Engineer: The target is a DUF7768 domain-containing protein: MQLYKTEANMIRVIVETPFKGATPEEQDANIEYARACAHDCIVNHQEAPFLSHLLYTQKGILDDAIQGERQLGIDAGLVWGTVAEATIVYTDRGVSQGMQYGILNAINANRPIFYRSLGHK

The starting binder is a nanobody: QVQLQESGGGLVQAGGSLRLSCAASGTIDEIVIIGWYRQAPGKQREWVAGIFSEEFPIYADFVKGRFTISRDNAKNTVFLQMNSLKPEDTAVYYCNRVGVYERNEEEPWGKGTQVTVSS

Folding the sequences together gives this model.
């Protein structure tokens, strides 16, 4: 039986970007920005990014309006944090309260924190 | 870049208060978290509190409302008001930037400021 060889030079990273916007349009812009940050991680930094706003908050996965499901999403993201090697904070659109809690979680887990910019808004 | 200096430590009785200062030489970036850490003899350095340029403080769980971090941009200074001090708060307290920017110049730790709480 031949074992499958997985090439994994990438490090696992938690990526902090804003999600909630004052308007639906601003929230959509935050999602588009999150996608650009994930692209930057993969293409330019050899990183395997995790962004909860690109997974758990998707329709049909978890609904933040349901009290128990918001906590489940938070708990699931923290589990990914336990295997992440760094937290990357993208700053082009500010550092929201949710991102600040993510930074605190990284501090409590002794996970290195790197600030990064795409150079646009 | 930004140089940070700690001051305000001292000897105080249990239940007392101290106010620590972290003075910056230069403009503190709005997106930079300035954090306080402490190190007691024989222990690893541990997080105490942090603050963004705006007003969002973050505290370690052991603080339990006893400490308040604040930032005065006009004075380029971050303060840590420590109330209801206990002997276990005895440590050298340090301030520093939290995280590493792309330029990869993490500031070294300063000398810190000693806080001693007698019972």
């Amino acid at each position: 039986m031949q074992l499958y060889k997985t090439e994994a030079n990438m490090i696992r990273v938690i990526v902090e970007t804003p999600f909630k916007g004052a308007t639906p349009e601003e929230q959509d812009a935050n999602i588009e920005y999150a996608r650009a940050c994930a692209h930057d991680c993969i293409v330019n930094h050899q990183e395997a990014p995790f962004l909860s706003h690109l997974l758990y908050t998707q329709k049909g996965i978890l609904d933040d309006a349901i009290q128990g499901e918001r906590q489940l999403g938070i708990d699931a993201g923290l589990v990914w944090g336990t295997v992440a090697e760094a937290t990357i904070v993208y700053t082009d659109r500010g550092v929201s309260q949710g991102m600040q809690y993510g930074i605190l979680n990284a501090i409590n887990a002794n996970r290195p924190i790197f600030y990064r910019s795409l150079g646009h808004k | 870049q930004v140089q940070l200096q700690e001051s305000g430590g001292g000897l105080v009785q249990a239940g007392g208060s101290l106010r620590l200062s972290c003075a910056a030489s230069g403009t503190i970036d709005e997106i930079v978290i300035i954090g306080w850490y402490r190190q007691a003899p024989g222990k690893q350095r541990e997080w105490v509190a942090g603050i963004f340029s705006e007003e969002f403080p973050i505290y370690a769980d052991f603080v339990k409302g006893r400490f308040t971090i604040s930032r005065d941009n006009a004075k380029n200074t971050v303060f840590l008001q420590m109330n209801s001090l206990k002997p276990e708060d005895t440590a050298v307290y340090y301030c520093n930037r939290v995280g590493v920017y792309e330029r990869n110049e993490e500031e070294p730790w300063g000398k810190g400021t000693q806080v001693t709480v007698s019972s």

How does it sit?

Analyst: Every structure and outcome here is a computed prediction, not a laboratory measurement. Numbering runs sequentially along each chain, without an antibody scheme. In the binder's CDR3, V100 pairs its backbone with target strand residues I113 and Y115 and packs against F114. Binder V98 and Y101 also engage Y115. Along a target helix, binder F52, F56 and I58 meet Q100, I33 meets I103, and W47 covers L104 and I107. Binder I31 rests on target loop residues T91 and V95.

Engineer: What comes of I33A in CDR1, F56L in CDR2 and V98I in CDR3?

Analyst: They are predicted to stabilize the complex, so this becomes the template, the design that subsequent swaps build on and are compared with. I98 keeps valine's packing on target I107 and backbone hydrogen bond to Y115. The smaller A33 and L56 only graze the target. Binder F52 trades target V95 for I103, which I33 vacates, V32 gains V95 and Y115, and W47 loses L104. This hydrophobic repacking may explain the gain, but no swap is isolated.

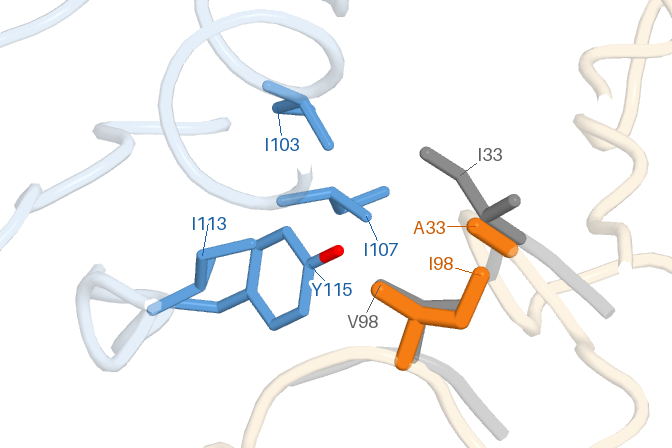
V98I and I33A near target I103, I107, I113 and Y115, with old side chains gray, new ones orange and target residues blue. Dashes in these pictures mark polar contacts in a single prediction; the discussion ignores those that don't recur across predictions.

Engineer: And I98R with G99N, both in CDR3?

Analyst: Predicted binding is far weaker, and no reliable pose emerges. Arginine puts charge where isoleucine met hydrophobic target I107, while asparagine adds bulk where glycine skimmed I113 and Y115. Either could disrupt the fit.

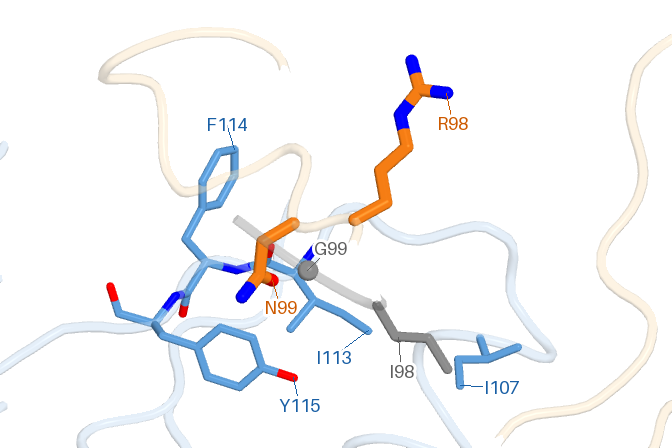
I98R and G99N overlaid on the template's pose, near target I107, I113 and Y115.

Engineer: What about V32I in CDR1, with E102K and R103Y in CDR3?

Analyst: Predicted stability is about the same, and the template stays. Y103 replaces arginine's salt bridge to target E47 with a hydrogen bond and adds packing on L3, K5 and I11. I32 loses target V95, and K102 only brushes F114. A wider footprint brings no net benefit here.

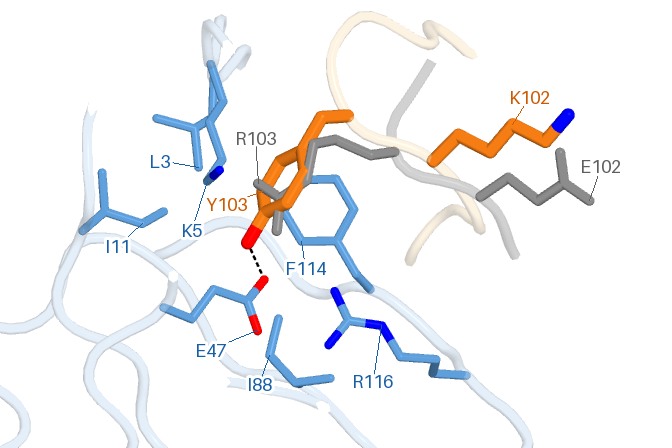
R103Y and E102K near target L3, K5, I11, E47 and F114.

Engineer: How do I98M and V100Y fare in CDR3?

Analyst: They are predicted to destabilize the complex. The backbone bonds survive and M98 still meets target I107, but Y100 lacks valine's packing on F114, and binder V32 loses target V95. Those losses may outweigh binder W47 regaining L104.

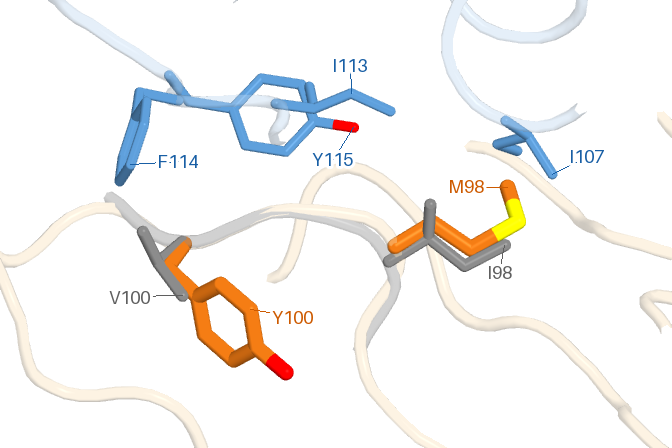
V100Y and I98M near target I107, I113, F114 and Y115.

Engineer: And I98L with Y101P in that loop?

Analyst: This variant is predicted to bind much more weakly. L98 keeps isoleucine's contacts and adds target I103, while position 101 moves its packing from target Y115 to P112. The contacts don't readily explain so large a drop.

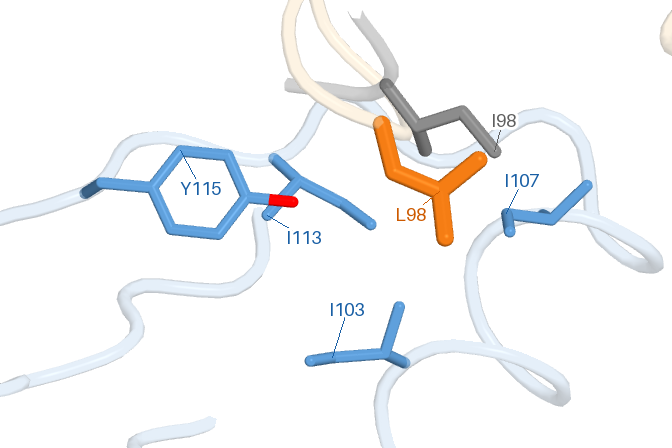
I98L near target I103, I107, I113 and Y115.

Engineer: What do G99I and E102M do in CDR3?

Analyst: They are predicted to destabilize the complex severely, leaving its arrangement uncertain. Both original residues touch the target strand only lightly, but a branched side chain may not fit in glycine's place.

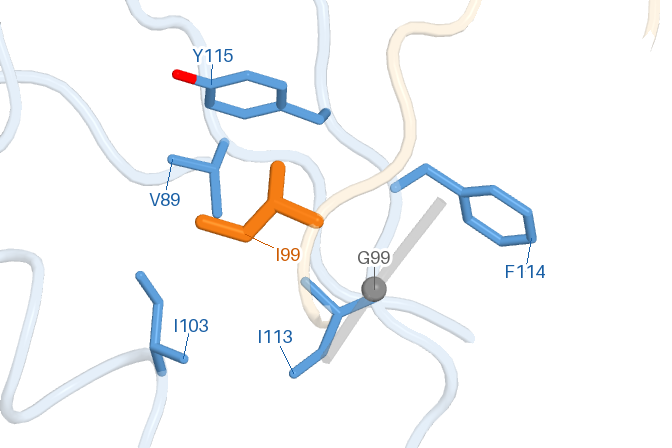
G99I near target V89, I103, I113 and Y115.

Engineer: How about L56T in CDR2 with Y101P in CDR3?

Analyst: Tighter binding is predicted, and both enter the template. T56 grazes target Q100 as leucine did, P101 gives up most of tyrosine's contact with Y115, and binder W47 regains L104. Proline might steady the loop, though its share is unknown. Its tolerance here suggests the earlier drop came from I98L or that particular pairing.

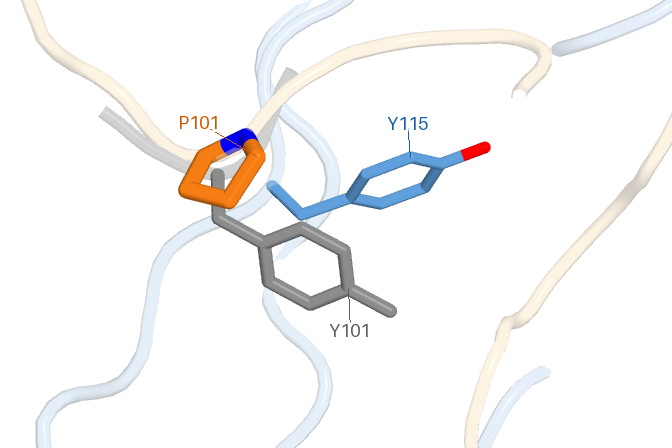
Y101P beside target Y115.

Engineer: What follows from A33S, E54F and G99N, one in each CDR?

Analyst: The complex is predicted to be far less stable, with no dependable pose. Phenylalanine cannot make E54's hydrogen bond to target Q100, serine adds polarity near Y115, and G99 again acquires a side chain. Their effects can't be separated.

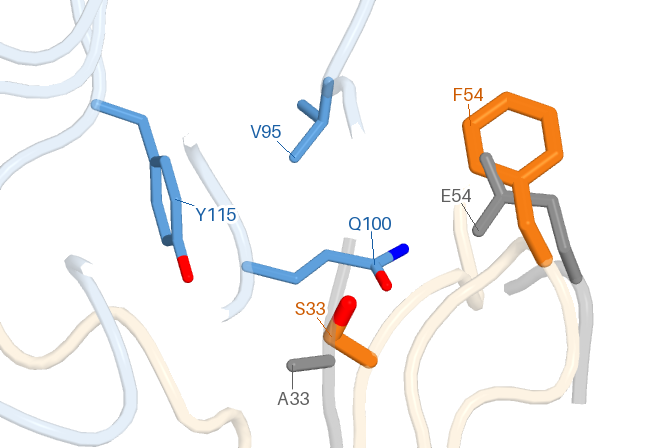
E54F and A33S overlaid on the template's pose, near target V95, Q100 and Y115.

Engineer: And E54D in CDR2 with V100L in CDR3?

Analyst: The pair is predicted to stabilize the complex and is carried forward. The shorter D54 still hydrogen-bonds to target Q100, and L100 retains the strand pairing and F114 packing. The partners are unchanged, so a better fit from altered side-chain lengths is only an inference.

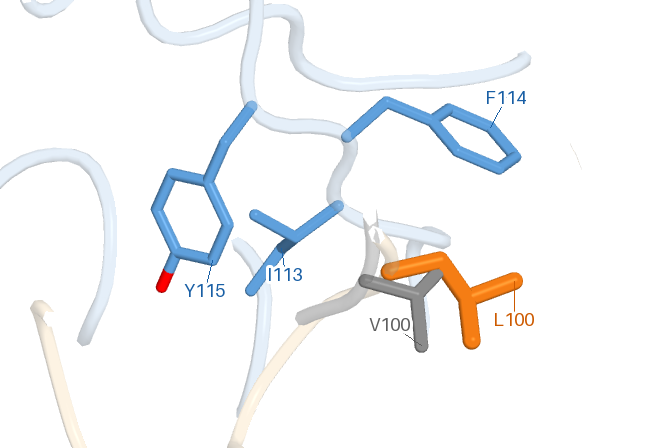
V100L near target I113, F114 and Y115.

Engineer: What about I58L in CDR2 and E102T in CDR3?

Analyst: Predicted binding weakens. L58 still packs on target L104. In the current template, binder E102 pairs its backbone with target Y115, packs on R116 and hydrogen-bonds to the S117 backbone, despite lying near negatively charged D40. T102 merely brushes F114 and Y115, so lost strand pairing may be the cost.

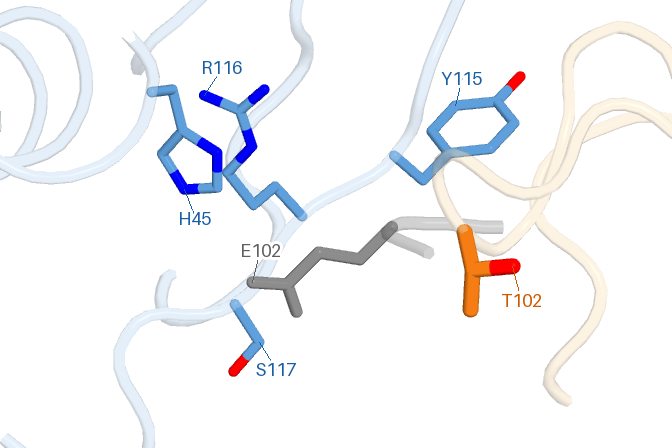
E102T near target H45, Y115, R116 and S117.

Engineer: How does a trial of F52P in CDR2 and G99S in CDR3 turn out?

Analyst: It is predicted to destabilize the complex greatly. The binder shifts: P52 meets target L104 instead of Q100 and I103, and S99 has no consistent partner. Binder V32 loses its packing and D54 its hydrogen bond. New contacts, including binder W47 on target N108, apparently don't compensate.

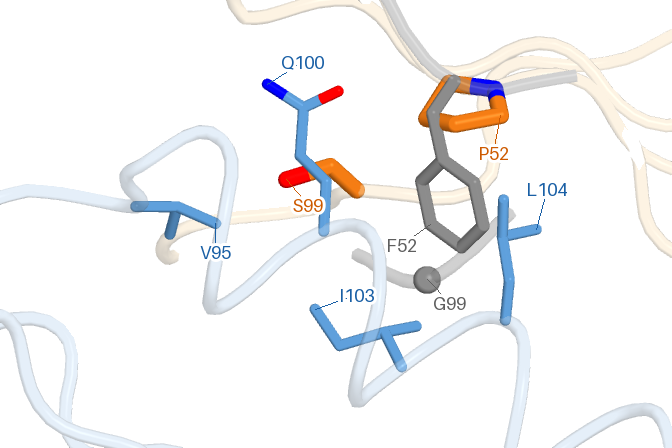
F52P and G99S near target Q100, I103 and L104, with the old binder overlaid on the new pose.

Engineer: And V32S in CDR1 with F52N in CDR2?

Analyst: Much weaker binding is expected, and the binder can't be placed reliably. Small polar side chains replace those covering target V95, Y115, Q100 and I103, probably stripping away hydrophobic packing.

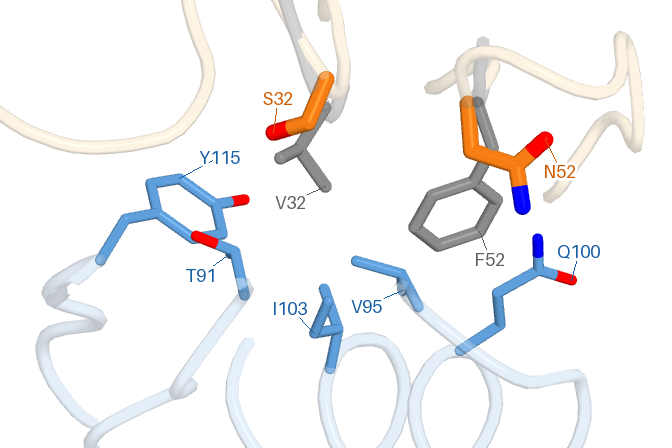
V32S and F52N overlaid on the template's pose, near target V95, Q100, I103 and Y115.

Engineer: What of D54Y in CDR2 and L100V in CDR3?

Analyst: Predicted stability falls sharply. Y54 loses the hydrogen bond to target Q100, and binder W47 leaves L104. V100 keeps leucine's contacts and served in earlier templates, so tyrosine is the likelier cause, though the reversion may contribute.

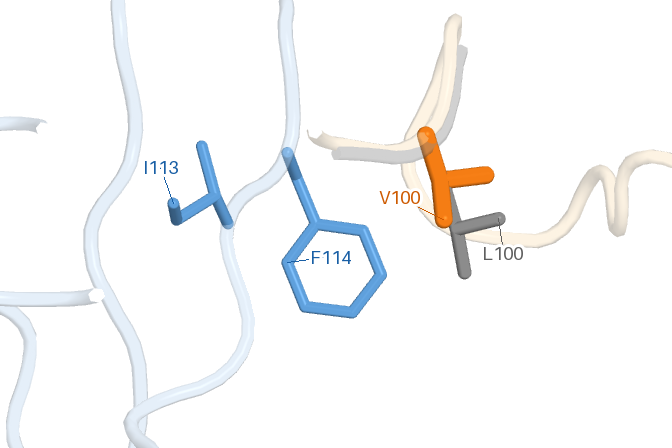
L100V near target I113 and F114.

Engineer: How about F52L and D54H in CDR2, with G99R in CDR3?

Analyst: This design is predicted to bind far more weakly, without a trustworthy pose. It removes the ring against target I103, alters Q100's hydrogen-bond partner and puts a long, charged side chain beside the strand. Any could matter.

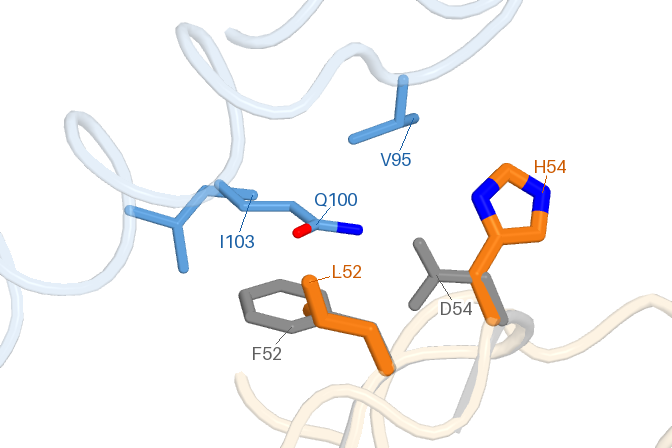
F52L and D54H overlaid on the template's pose, near target V95, Q100 and I103.

Engineer: And F52Q, G99Y and E102D in the same loops?

Analyst: Strong destabilization is predicted, with the pose unresolved. Aspartate keeps E102's charge but has less reach toward target S117. Losing F52's ring or crowding position 99 could also explain it.

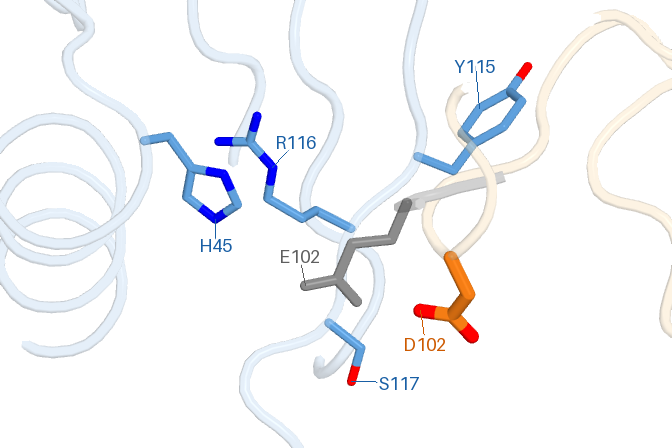
E102D overlaid on the template's pose, near target Y115, R116 and S117.

Engineer: What happens with F52R and I58L in CDR2?

Analyst: Modelled binding is far weaker, and the new contacts are uncertain. Leucine preserved the target L104 contact before, so I suspect mainly arginine's charge beside hydrophobic I103.

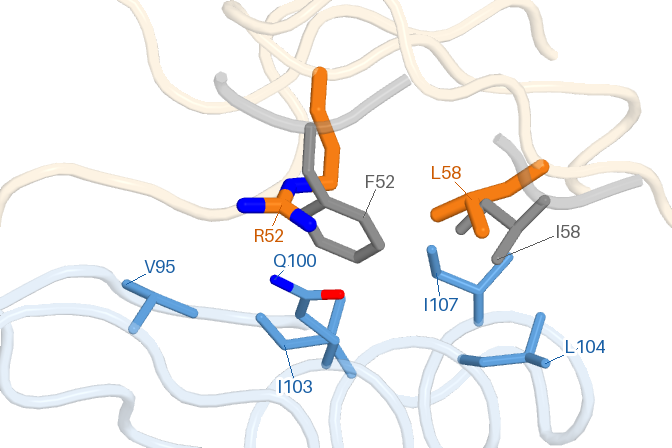
F52R and I58L near target Q100, I103 and L104.

Engineer: And F52Y in CDR2 with N104L in CDR3?

Analyst: They are predicted to destabilize the complex markedly. Y52 keeps the packing on target Q100 and I103 and adds a hydrogen bond to Q100's backbone. Binder position 104, previously without a steady partner, now grazes F114. These contacts don't explain the loss.

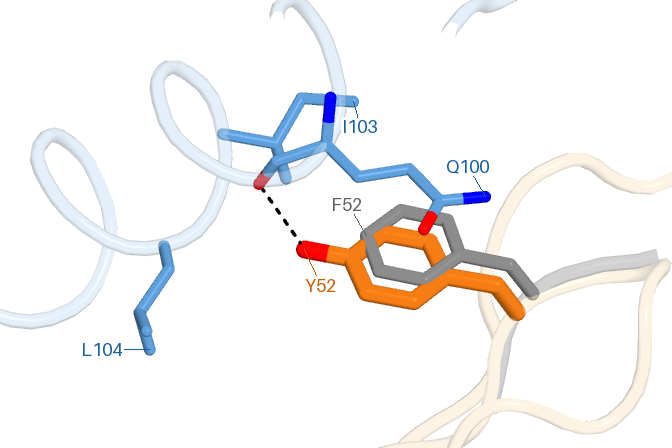
F52Y near target Q100, I103 and L104.

Engineer: What about E102V and N104S in CDR3?

Analyst: Predicted binding is essentially unchanged, so the template stays. Binder S104, like asparagine, makes no lasting contact. V102 keeps the backbone bond to target Y115 but drops the R116 and S117 contacts, along with the like charge near D40. Compared with T102, this suggests the backbone pairing matters more than glutamate itself.

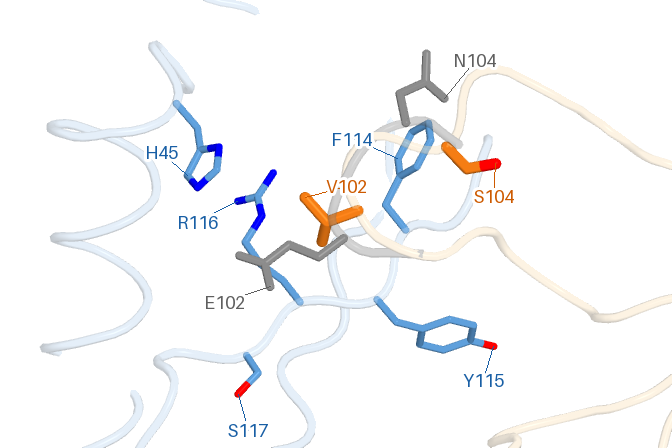
E102V and N104S near target F114, Y115, R116 and S117.

Engineer: Which design comes out best overall?

Analyst: The one carrying I33A, E54D, F56T, V98I, V100L and Y101P. It has a confidently modelled interface and is predicted to bind far more tightly than the start: QVQLQESGGGLVQAGGSLRLSCAASGTIDEIVAIGWYRQAPGKQREWVAGIFSDETPIYADFVKGRFTISRDNAKNTVFLQMNSLKPEDTAVYYCNRIGLPERNEEEPWGKGTQVTVSS

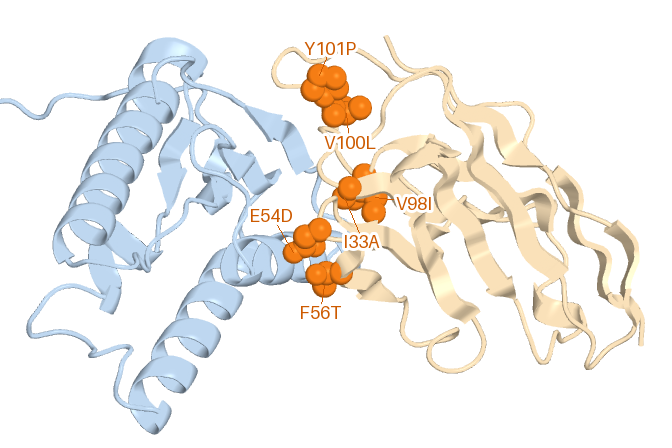
The final complex, with target pale blue, binder pale orange and side chains differing from the start as orange spheres.

Engineer: What does this target want from a binder?

Analyst: The predictions favor a CDR3 whose backbone bonds to target I113 and Y115 through binder positions 98, 100 and 102. Aliphatic side chains suit the first two, with I98 on target I107 and L100 on F114, while 102 accepts glutamate or valine. They also favor hydrophobic cover: binder V32 on target V95 and Y115, F52 on Q100 and I103, and W47 and I58 on L104. A short hydrogen-bonding residue at 54 suits target Q100.

Avoid replacing binder G99 or F52, putting a ring at 54, or exchanging I98 for leucine, methionine or arginine. Every such variant is predicted to bind more weakly, though each carries other swaps too, so these preferences remain inferences.